Nanobody substitutions against a bacterial antitoxin domain

The target is a bacterial protein containing an antitoxin Xre/MbcA/ParS-like toxin-binding domain, and the chain used here may be only part of it.

Target sequence: MQIANFPNASASTDGMQFRTISREDRERTSAPGLRTFREIADRFDLSEAERIAILGDPGRSTYHQWMKKAREHQPLSLPLDTLLRISAILGIYKALTILFEDENQALVWLKGPHRGTLFAGAAPMVYMLEGGHDGLMSVRRYLDAWRGGSTGFGAPEGSFEAVTEDDLVFA

Its binding site combines helices and loops, with charged side chains alongside hydrophobic ones. The binder is a nanobody (VHH).

Starting nanobody: QLQLVESGGGLVQAGGSLRLSCTASGSILGMGWFRQGPGKEREFVAYITWRLGSTYYADSVKGRFTISRDNAKNTLYLQMNSLKSEDTAVYYCAASTGSYGLGFVWGKGTRVTVSS

Predicted starting complex, target first:
Amino acid sequence: MQIANFPNASASTDGMQFRTISREDRERTSAPGLRTFREIADRFDLSEAERIAILGDPGRSTYHQWMKKAREHQPLSLPLDTLLRISAILGIYKALTILFEDENQALVWLKGPHRGTLFAGAAPMVYMLEGGHDGLMSVRRYLDAWRGGSTGFGAPEGSFEAVTEDDLVFA
Amino acid sequence: QLQLVESGGGLVQAGGSLRLSCTASGSILGMGWFRQGPGKEREFVAYITWRLGSTYYADSVKGRFTISRDNAKNTLYLQMNSLKSEDTAVYYCAASTGSYGLGFVWGKGTRVTVSS
């Protein structure tokens, strides 16, 4: 078993170093990140307006220019806020793939209302679309805590059990 | 602190219509309607996101109920048409705020009774 050093772990361990992402890093990651975002947005069946909202409300013309450059592998440097939003969406998607074996169940969880007290009938998608960067991060943090079995970040009483289609508010 | 005030409930004959309203006193990210019939758990009816206006409906009301909002009045509406006896319930307005993971703020409910 190889004991890995963490040579860069402390350099990127908290958000207080928001200026550690260099311009070169942004230029290198923007187009691939946006292409990955597009694939996730397709799987989430998001409308163009919803995609624009998640990316931080760029103008529609700017959004189309970004998508074109990413698709054509042209140089692209997204705003830091947009890159952080893409990172949040990636984290949400990865957590959903871990928590749900069936992508349809994950989408129902994401878009459907919830019975428990945590979202109290709201879809997590409401926070992602209307809550800005903080809304995206809240959904991501909830999913990460769920993966870890923690109940301590705002819905302690086990109001959410393992989520299935049967746990959604259908009537 | 966000407060919700519902109105519009009442007694109506099957096949009839009602319009529910709910006014919020603060910032909201989305609002919705839930209902609890006699001896049943509270169930989702419809909701709408506030800025974008994306709507979602329970299958049982799709095509009969219409959710809408008036951003200027900070008011949510539910137009209920072709009412059936199974729509009899206490209808609750609920609103999502910027307080992530803390759930909805709930109204106290308005009763809808559909008679045959």

Residues are numbered sequentially along each chain, not by an antibody scheme. All structures and binding effects described here, however reasonable, are computed and have not been measured. Each mutant is made from, and compared with, the parent sequence, meaning the best design up to that point.

What does R51K do to the nanobody?

Prediction: The mutant is expected to be a far weaker binder. Binder Arg51 forms salt bridges with target Asp57 and Glu130, plus a backbone hydrogen bond to Glu130, whereas the lysine version cannot be placed reliably. The charge is unchanged, so arginine's reach and forked guanidinium group probably matter.

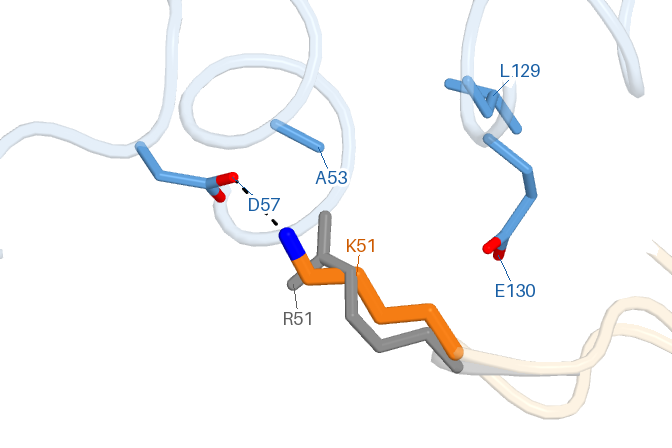
R51K near target Asp57 and Glu130, with the old side chain gray, the new one orange and target residues blue. Each close-up shows one of several predicted models, with close polar atoms joined by dashes; a bond that most other predictions lack is treated as absent in the text.

How does F104Y, which adds a hydroxyl to an aromatic ring, fare?

Prediction: It is expected to enhance affinity and joins the parent sequence. Binder Phe104 lies against the target loop at Ala120, Gly121 and Ala122. Tyrosine keeps the packing with the last two and makes a hydrogen bond with Ala120, backbone to backbone. Elsewhere, binder Tyr56 meets target Lys111, while binder Leu29 leaves target Gly131. Since the new bond does not use the hydroxyl, the benefit may come from a shift in how the nanobody sits.

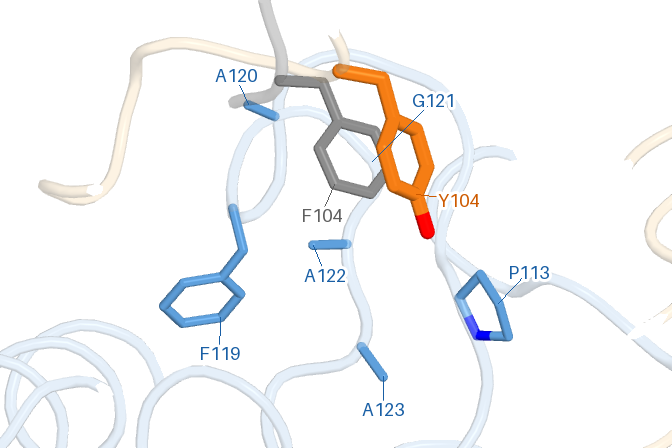
F104Y beside target Ala120, Gly121 and Ala122.

What follows from L52Y?

Prediction: This mutant is predicted to bind much more weakly. Binder Leu52 nestles among target Glu50, Ala53 and Leu129, with a backbone hydrogen bond to Glu130. No convincing complex emerges with tyrosine, whose long, rigid ring may not fit the space.

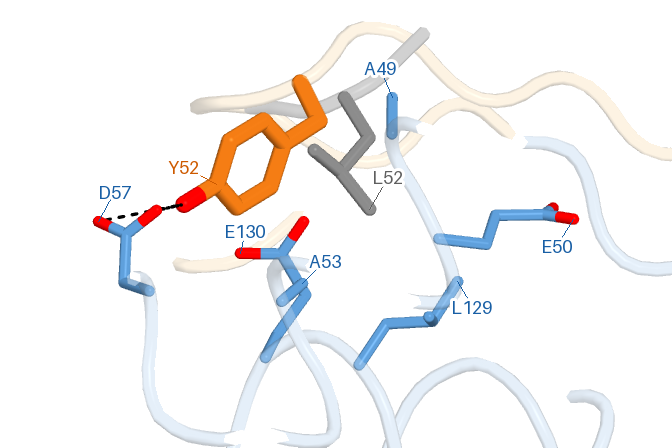
L52Y among target Glu50, Ala53, Leu129 and Glu130.

What is the effect of Y56D together with G101W?

Prediction: By the model, the mutant is far less likely to bind. In the parent sequence, Tyr56 rests on target Lys111 and Gly101 grazes target Ala120, but the mutant has no dependable placement. Aspartate could attract lysine, yet it offers no ring to pack with, and tryptophan may crowd the binder loop. Either could be responsible.

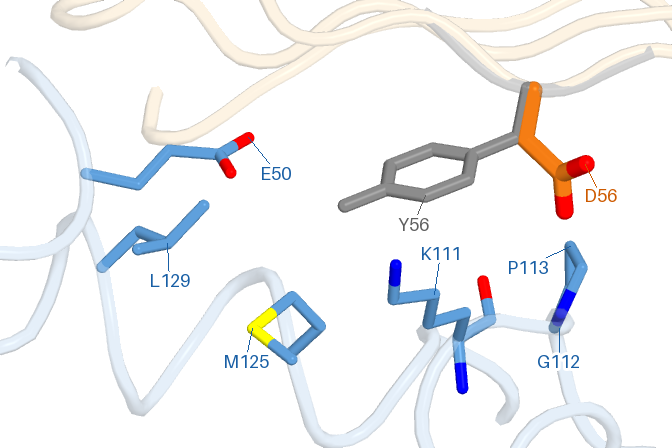
Y56D laid onto the earlier design's pose, near target Lys111, Gly112 and Pro113.

What happens when R51K is paired with G98P?

Prediction: The pair is expected to reduce affinity. Binder Lys51 keeps the backbone hydrogen bond to target Glu130 but loses arginine's salt bridges to Asp57 and Glu130, a likely cause. Binder Gly98 only brushes target Tyr127, and proline makes no lasting contact. The drop is smaller than for R51K alone, but the parent sequence also differs, so proline cannot be credited.

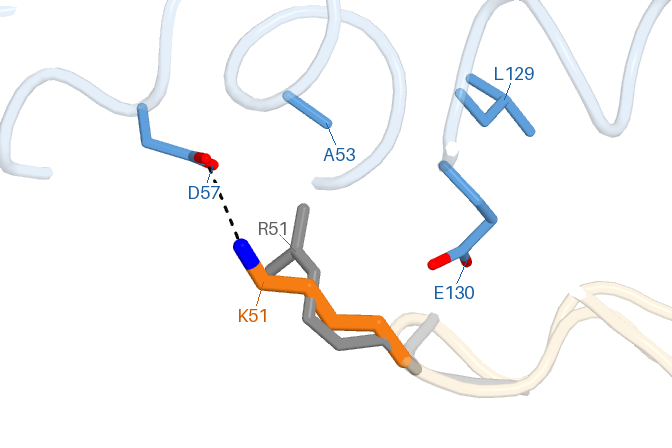
R51K with target Ala53, Asp57, Leu129 and Glu130.

How do the acidic substitutions R51E and Y100E perform?

Prediction: They are predicted to be severely damaging. The parent sequence has Arg51 bridging target Asp57 and Glu130, and Tyr100 against target Ser138, while the mutant finds no clear binding arrangement. Glutamate at 51 would probably be repelled by those acids, although its effect is not separated from the loss of the tyrosine.

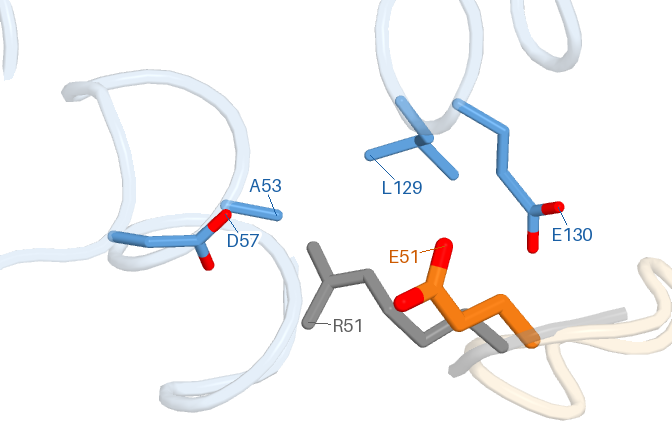
R51E near target Asp57 and Glu130.

What does L52N do?

Prediction: A much weaker binder is expected. Leucine's packing with target Glu50, Ala53 and Leu129 gives way to an uncertain complex. Asparagine is similar in size but polar. Taken with L52Y, this suggests that the spot needs both hydrophobic character and a leucine-like shape.

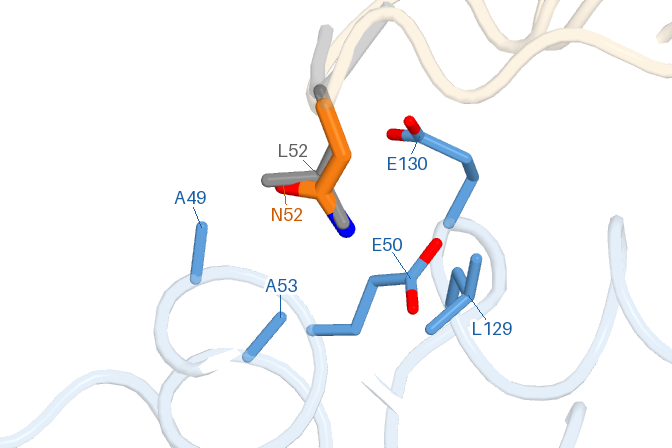
L52N superimposed on the earlier design's pose, with target Glu50, Ala53 and Leu129.

How does the nanobody respond to S96D and S99M?

Prediction: Affinity is expected to fall sharply. Binder Ser96 hydrogen-bonds to target Tyr127 and binder Ser99 skims the same residue, but the mutant cannot be positioned with confidence. A carboxylate may be costly to bury beside that ring, though methionine's bulk could also contribute.

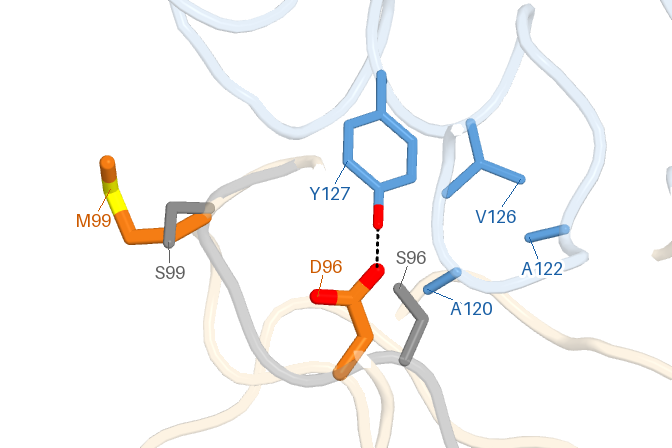
S96D and S99M near target Ala122, Val126 and Tyr127.

What comes of R51G with Y100L?

Prediction: The model makes this mutant far less likely to bind, and gives it no settled orientation. Glycine has no side chain to pair with target Asp57 and Glu130, and leucine replaces the ring that meets target Ser138. Losing arginine may be enough, given R51K, but the two substitutions are not tested apart.

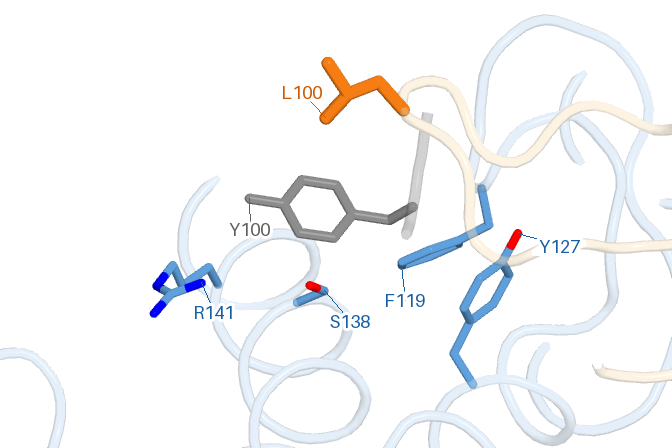
Y100L laid onto the earlier design's pose, near target Tyr127, Ser138 and Arg141.

What is the result of Y56M?

Prediction: It is predicted to bind far more weakly. Methionine still lies against target Lys111, as tyrosine does, while binder Tyr104 loses its backbone hydrogen bond with target Ala120. A flat ring may steady the interface better than a flexible chain, but these contacts do not fully explain so large a drop.

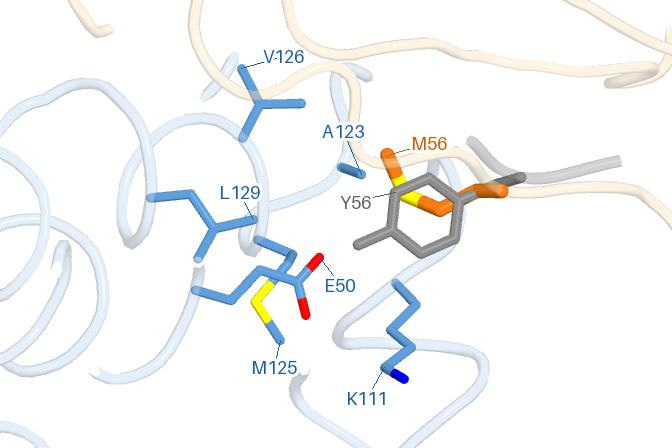
Y56M with target Lys111, Met125 and Val126.

How do W50K and G101L fare together?

Prediction: They are expected to reduce affinity greatly. Binder Trp50 and Gly101 make only glancing contact with target Glu130 and Ala120 respectively, yet the mutant yields no trustworthy complex. Direct contacts explain little here. The tryptophan may support its own loop, or the glycine may permit a turn that leucine cannot.

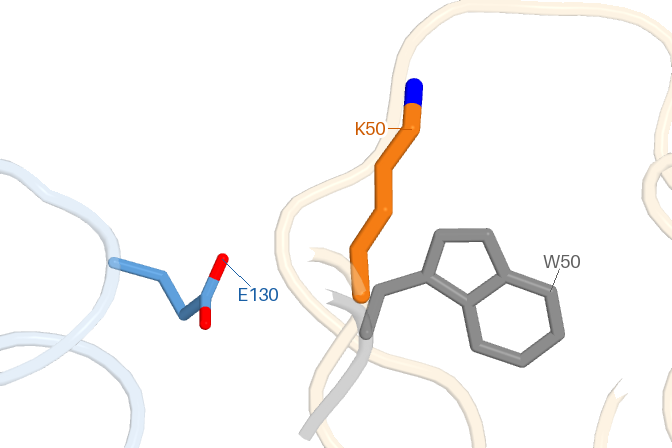
W50K beside target Glu130.

What if L52Y is combined with S54R?

Prediction: The combination is predicted to be very damaging. Binder Leu52 normally sits against target Glu50, Ala53 and Leu129, and binder Ser54 hydrogen-bonds to that glutamate. Arginine could in principle form a salt bridge there, but no reliable placement results. L52Y already fares badly alone, and S54R does not rescue it.

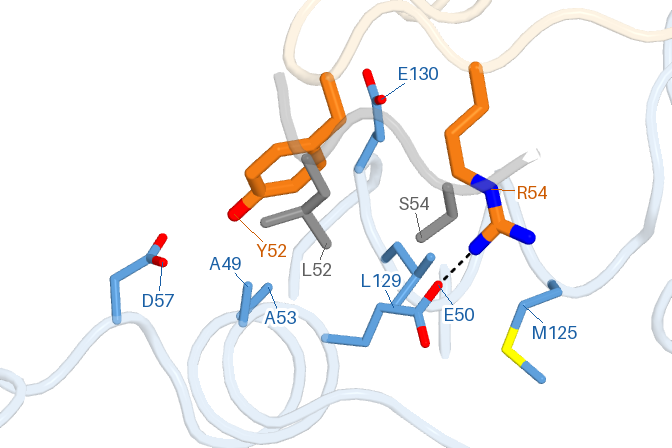
L52Y and S54R near target Glu50, Ala53 and Leu129.

What do R51S and L102I bring?

Prediction: This mutant is expected to be a far weaker binder, and its position on the target is unresolved. Serine is short and uncharged, so it cannot replace the salt bridges to target Asp57 and Glu130. Binder Leu102 has only marginal contact with target Ala120, making position 51 the likelier, though unproven, cause.

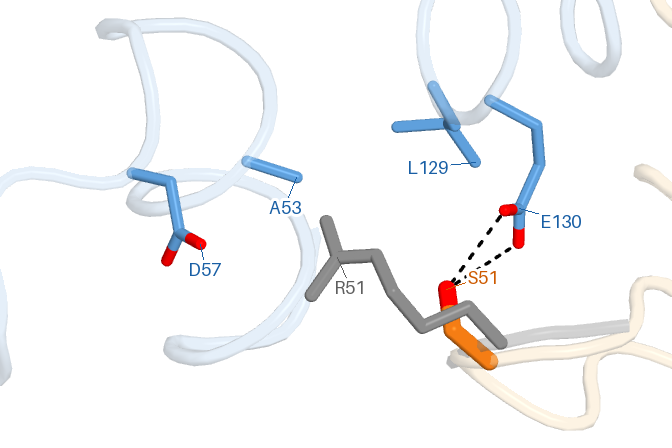
R51S with target Ala53, Asp57 and Glu130.

How does R51Q with G98N compare?

Prediction: Much weaker binding is predicted, with no well-defined complex. Glutamine can donate hydrogen bonds but lacks the charge that complements target Asp57 and Glu130. Asparagine adds a side chain where binder Gly98 just reaches target Tyr127, and its share of the effect is unknown.

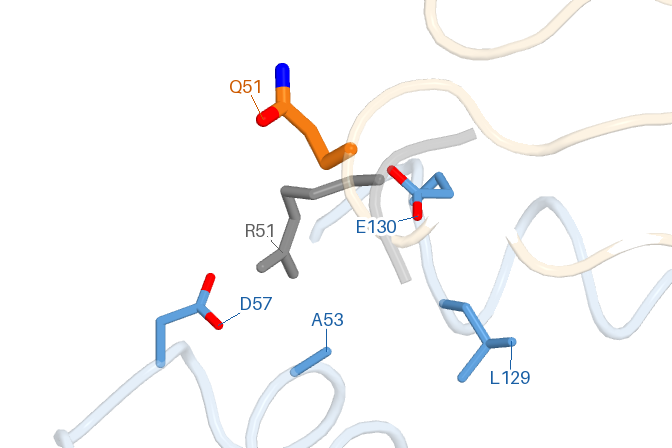
R51Q near target Asp57, Leu129 and Glu130.

What is the effect of S96I and G98K?

Prediction: The mutant is predicted to bind more tightly and becomes the parent sequence. Binder position 96 trades a hydrogen bond to target Tyr127 for packing against Ala122, Val126 and Tyr127. Binder Lys98 has no consistent partner, where glycine lightly met Tyr127. Binder Tyr56 gains contact with target Gly112, and binder Tyr100 rests on target Tyr127 and hydrogen-bonds to the backbone of target Gly131. Binder Tyr104 loses its backbone bond with target Ala120, which therefore seems dispensable. Isoleucine covering a hydrophobic patch is a plausible explanation, but neither substitution is tested alone.

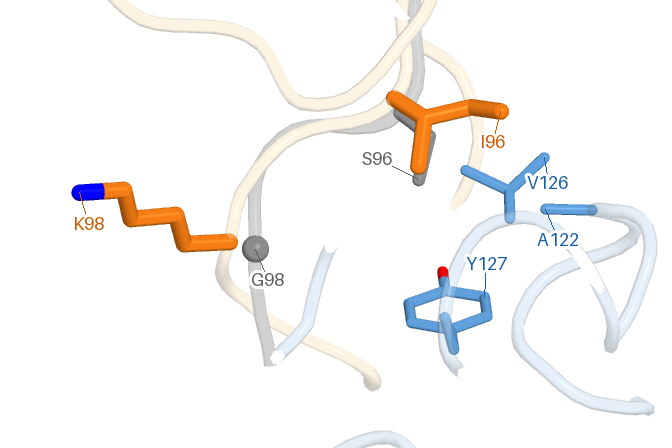
S96I and G98K near target Ala122, Val126 and Tyr127.

What happens with T97S and Y104W?

Prediction: The pair is predicted to be advantageous, and both substitutions are carried forward. Binder Trp104 keeps tyrosine's hydrogen bond to the backbone of target Gly121, though not its packing with Gly121 and Ala122. Binder Ser97 makes no steady contact, where threonine grazed target Tyr127. Binder Tyr100 also loses its contacts with target Tyr127, Gly131 and Gly135. These losses do not explain the improvement, and neither substitution can be singled out.

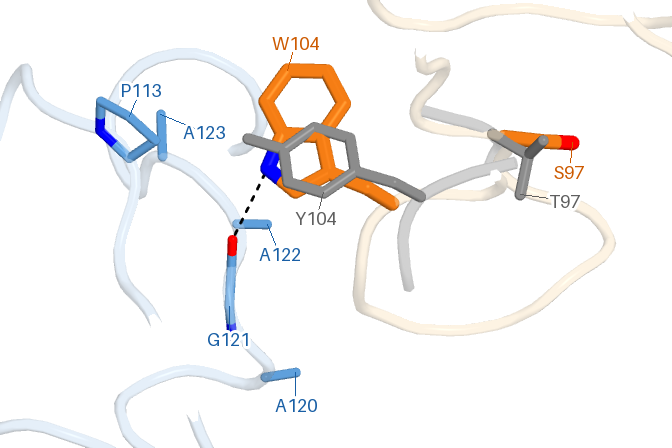
Y104W and T97S with target Pro113, Ala120, Gly121 and Ala122.

How do L52E and S54E perform?

Prediction: The mutant is far less likely to bind, by the model. Binder Leu52 and Ser54 both lie against target Glu50, with serine also hydrogen-bonding to it, and no credible arrangement remains once they are replaced. The new carboxylates probably repel Glu50, and one displaces the hydrophobic partner of target Ala53 and Leu129.

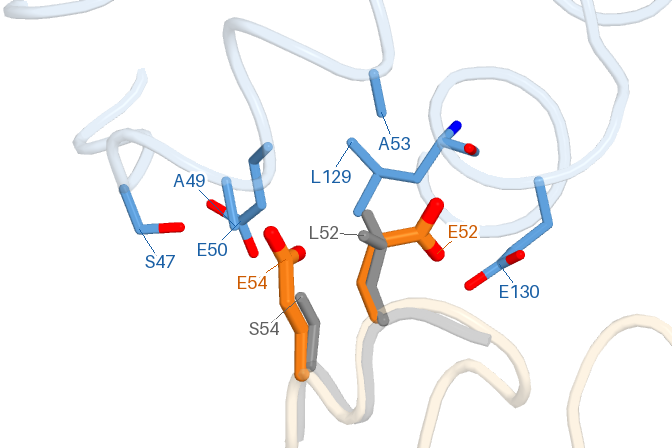
L52E and S54E laid onto the earlier design's pose, near target Glu50, Ala53 and Leu129.

The best design overall carries S96I, T97S, G98K and F104W, the last by way of tyrosine. It is predicted to bind far more tightly than the starting nanobody, and its interface is modelled with confidence.

Final nanobody: QLQLVESGGGLVQAGGSLRLSCTASGSILGMGWFRQGPGKEREFVAYITWRLGSTYYADSVKGRFTISRDNAKNTLYLQMNSLKSEDTAVYYCAAISKSYGLGWVWGKGTRVTVSS

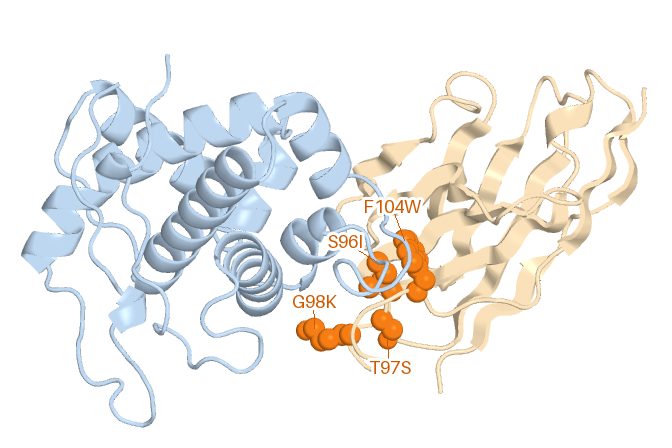
The whole final complex, with the target pale blue, the binder pale orange and the side chains that differ from the start as orange spheres.

Against this target, the predictions favor arginine at binder position 51, facing the acidic patch of Asp57 and Glu130. In the final model it forms a salt bridge with the first and a backbone hydrogen bond with the second. Beside it, they favor leucine at 52 against target Ala53 and Leu129, and tyrosine at 56 along target Lys111 to Pro113. Binder Ser54 supplies a small hydrogen-bonding partner for target Glu50, although it is never varied alone. Binder Tyr47 and Thr49 also contribute, both contacting target Val126, but are untested.

In the nanobody's third binding loop, the favored combination has a hydrophobic side chain at 96 over target Val126 and Tyr127, and a large aromatic at 104 that can hydrogen-bond to the backbone of target Gly121. The predictions argue against replacing binder Arg51, even with lysine, against bulky aromatic or polar residues at 52, and against methionine at 56. With less certainty, because the evidence comes from paired substitutions, they also discourage adding acidic side chains at the interface or enlarging binder Gly101.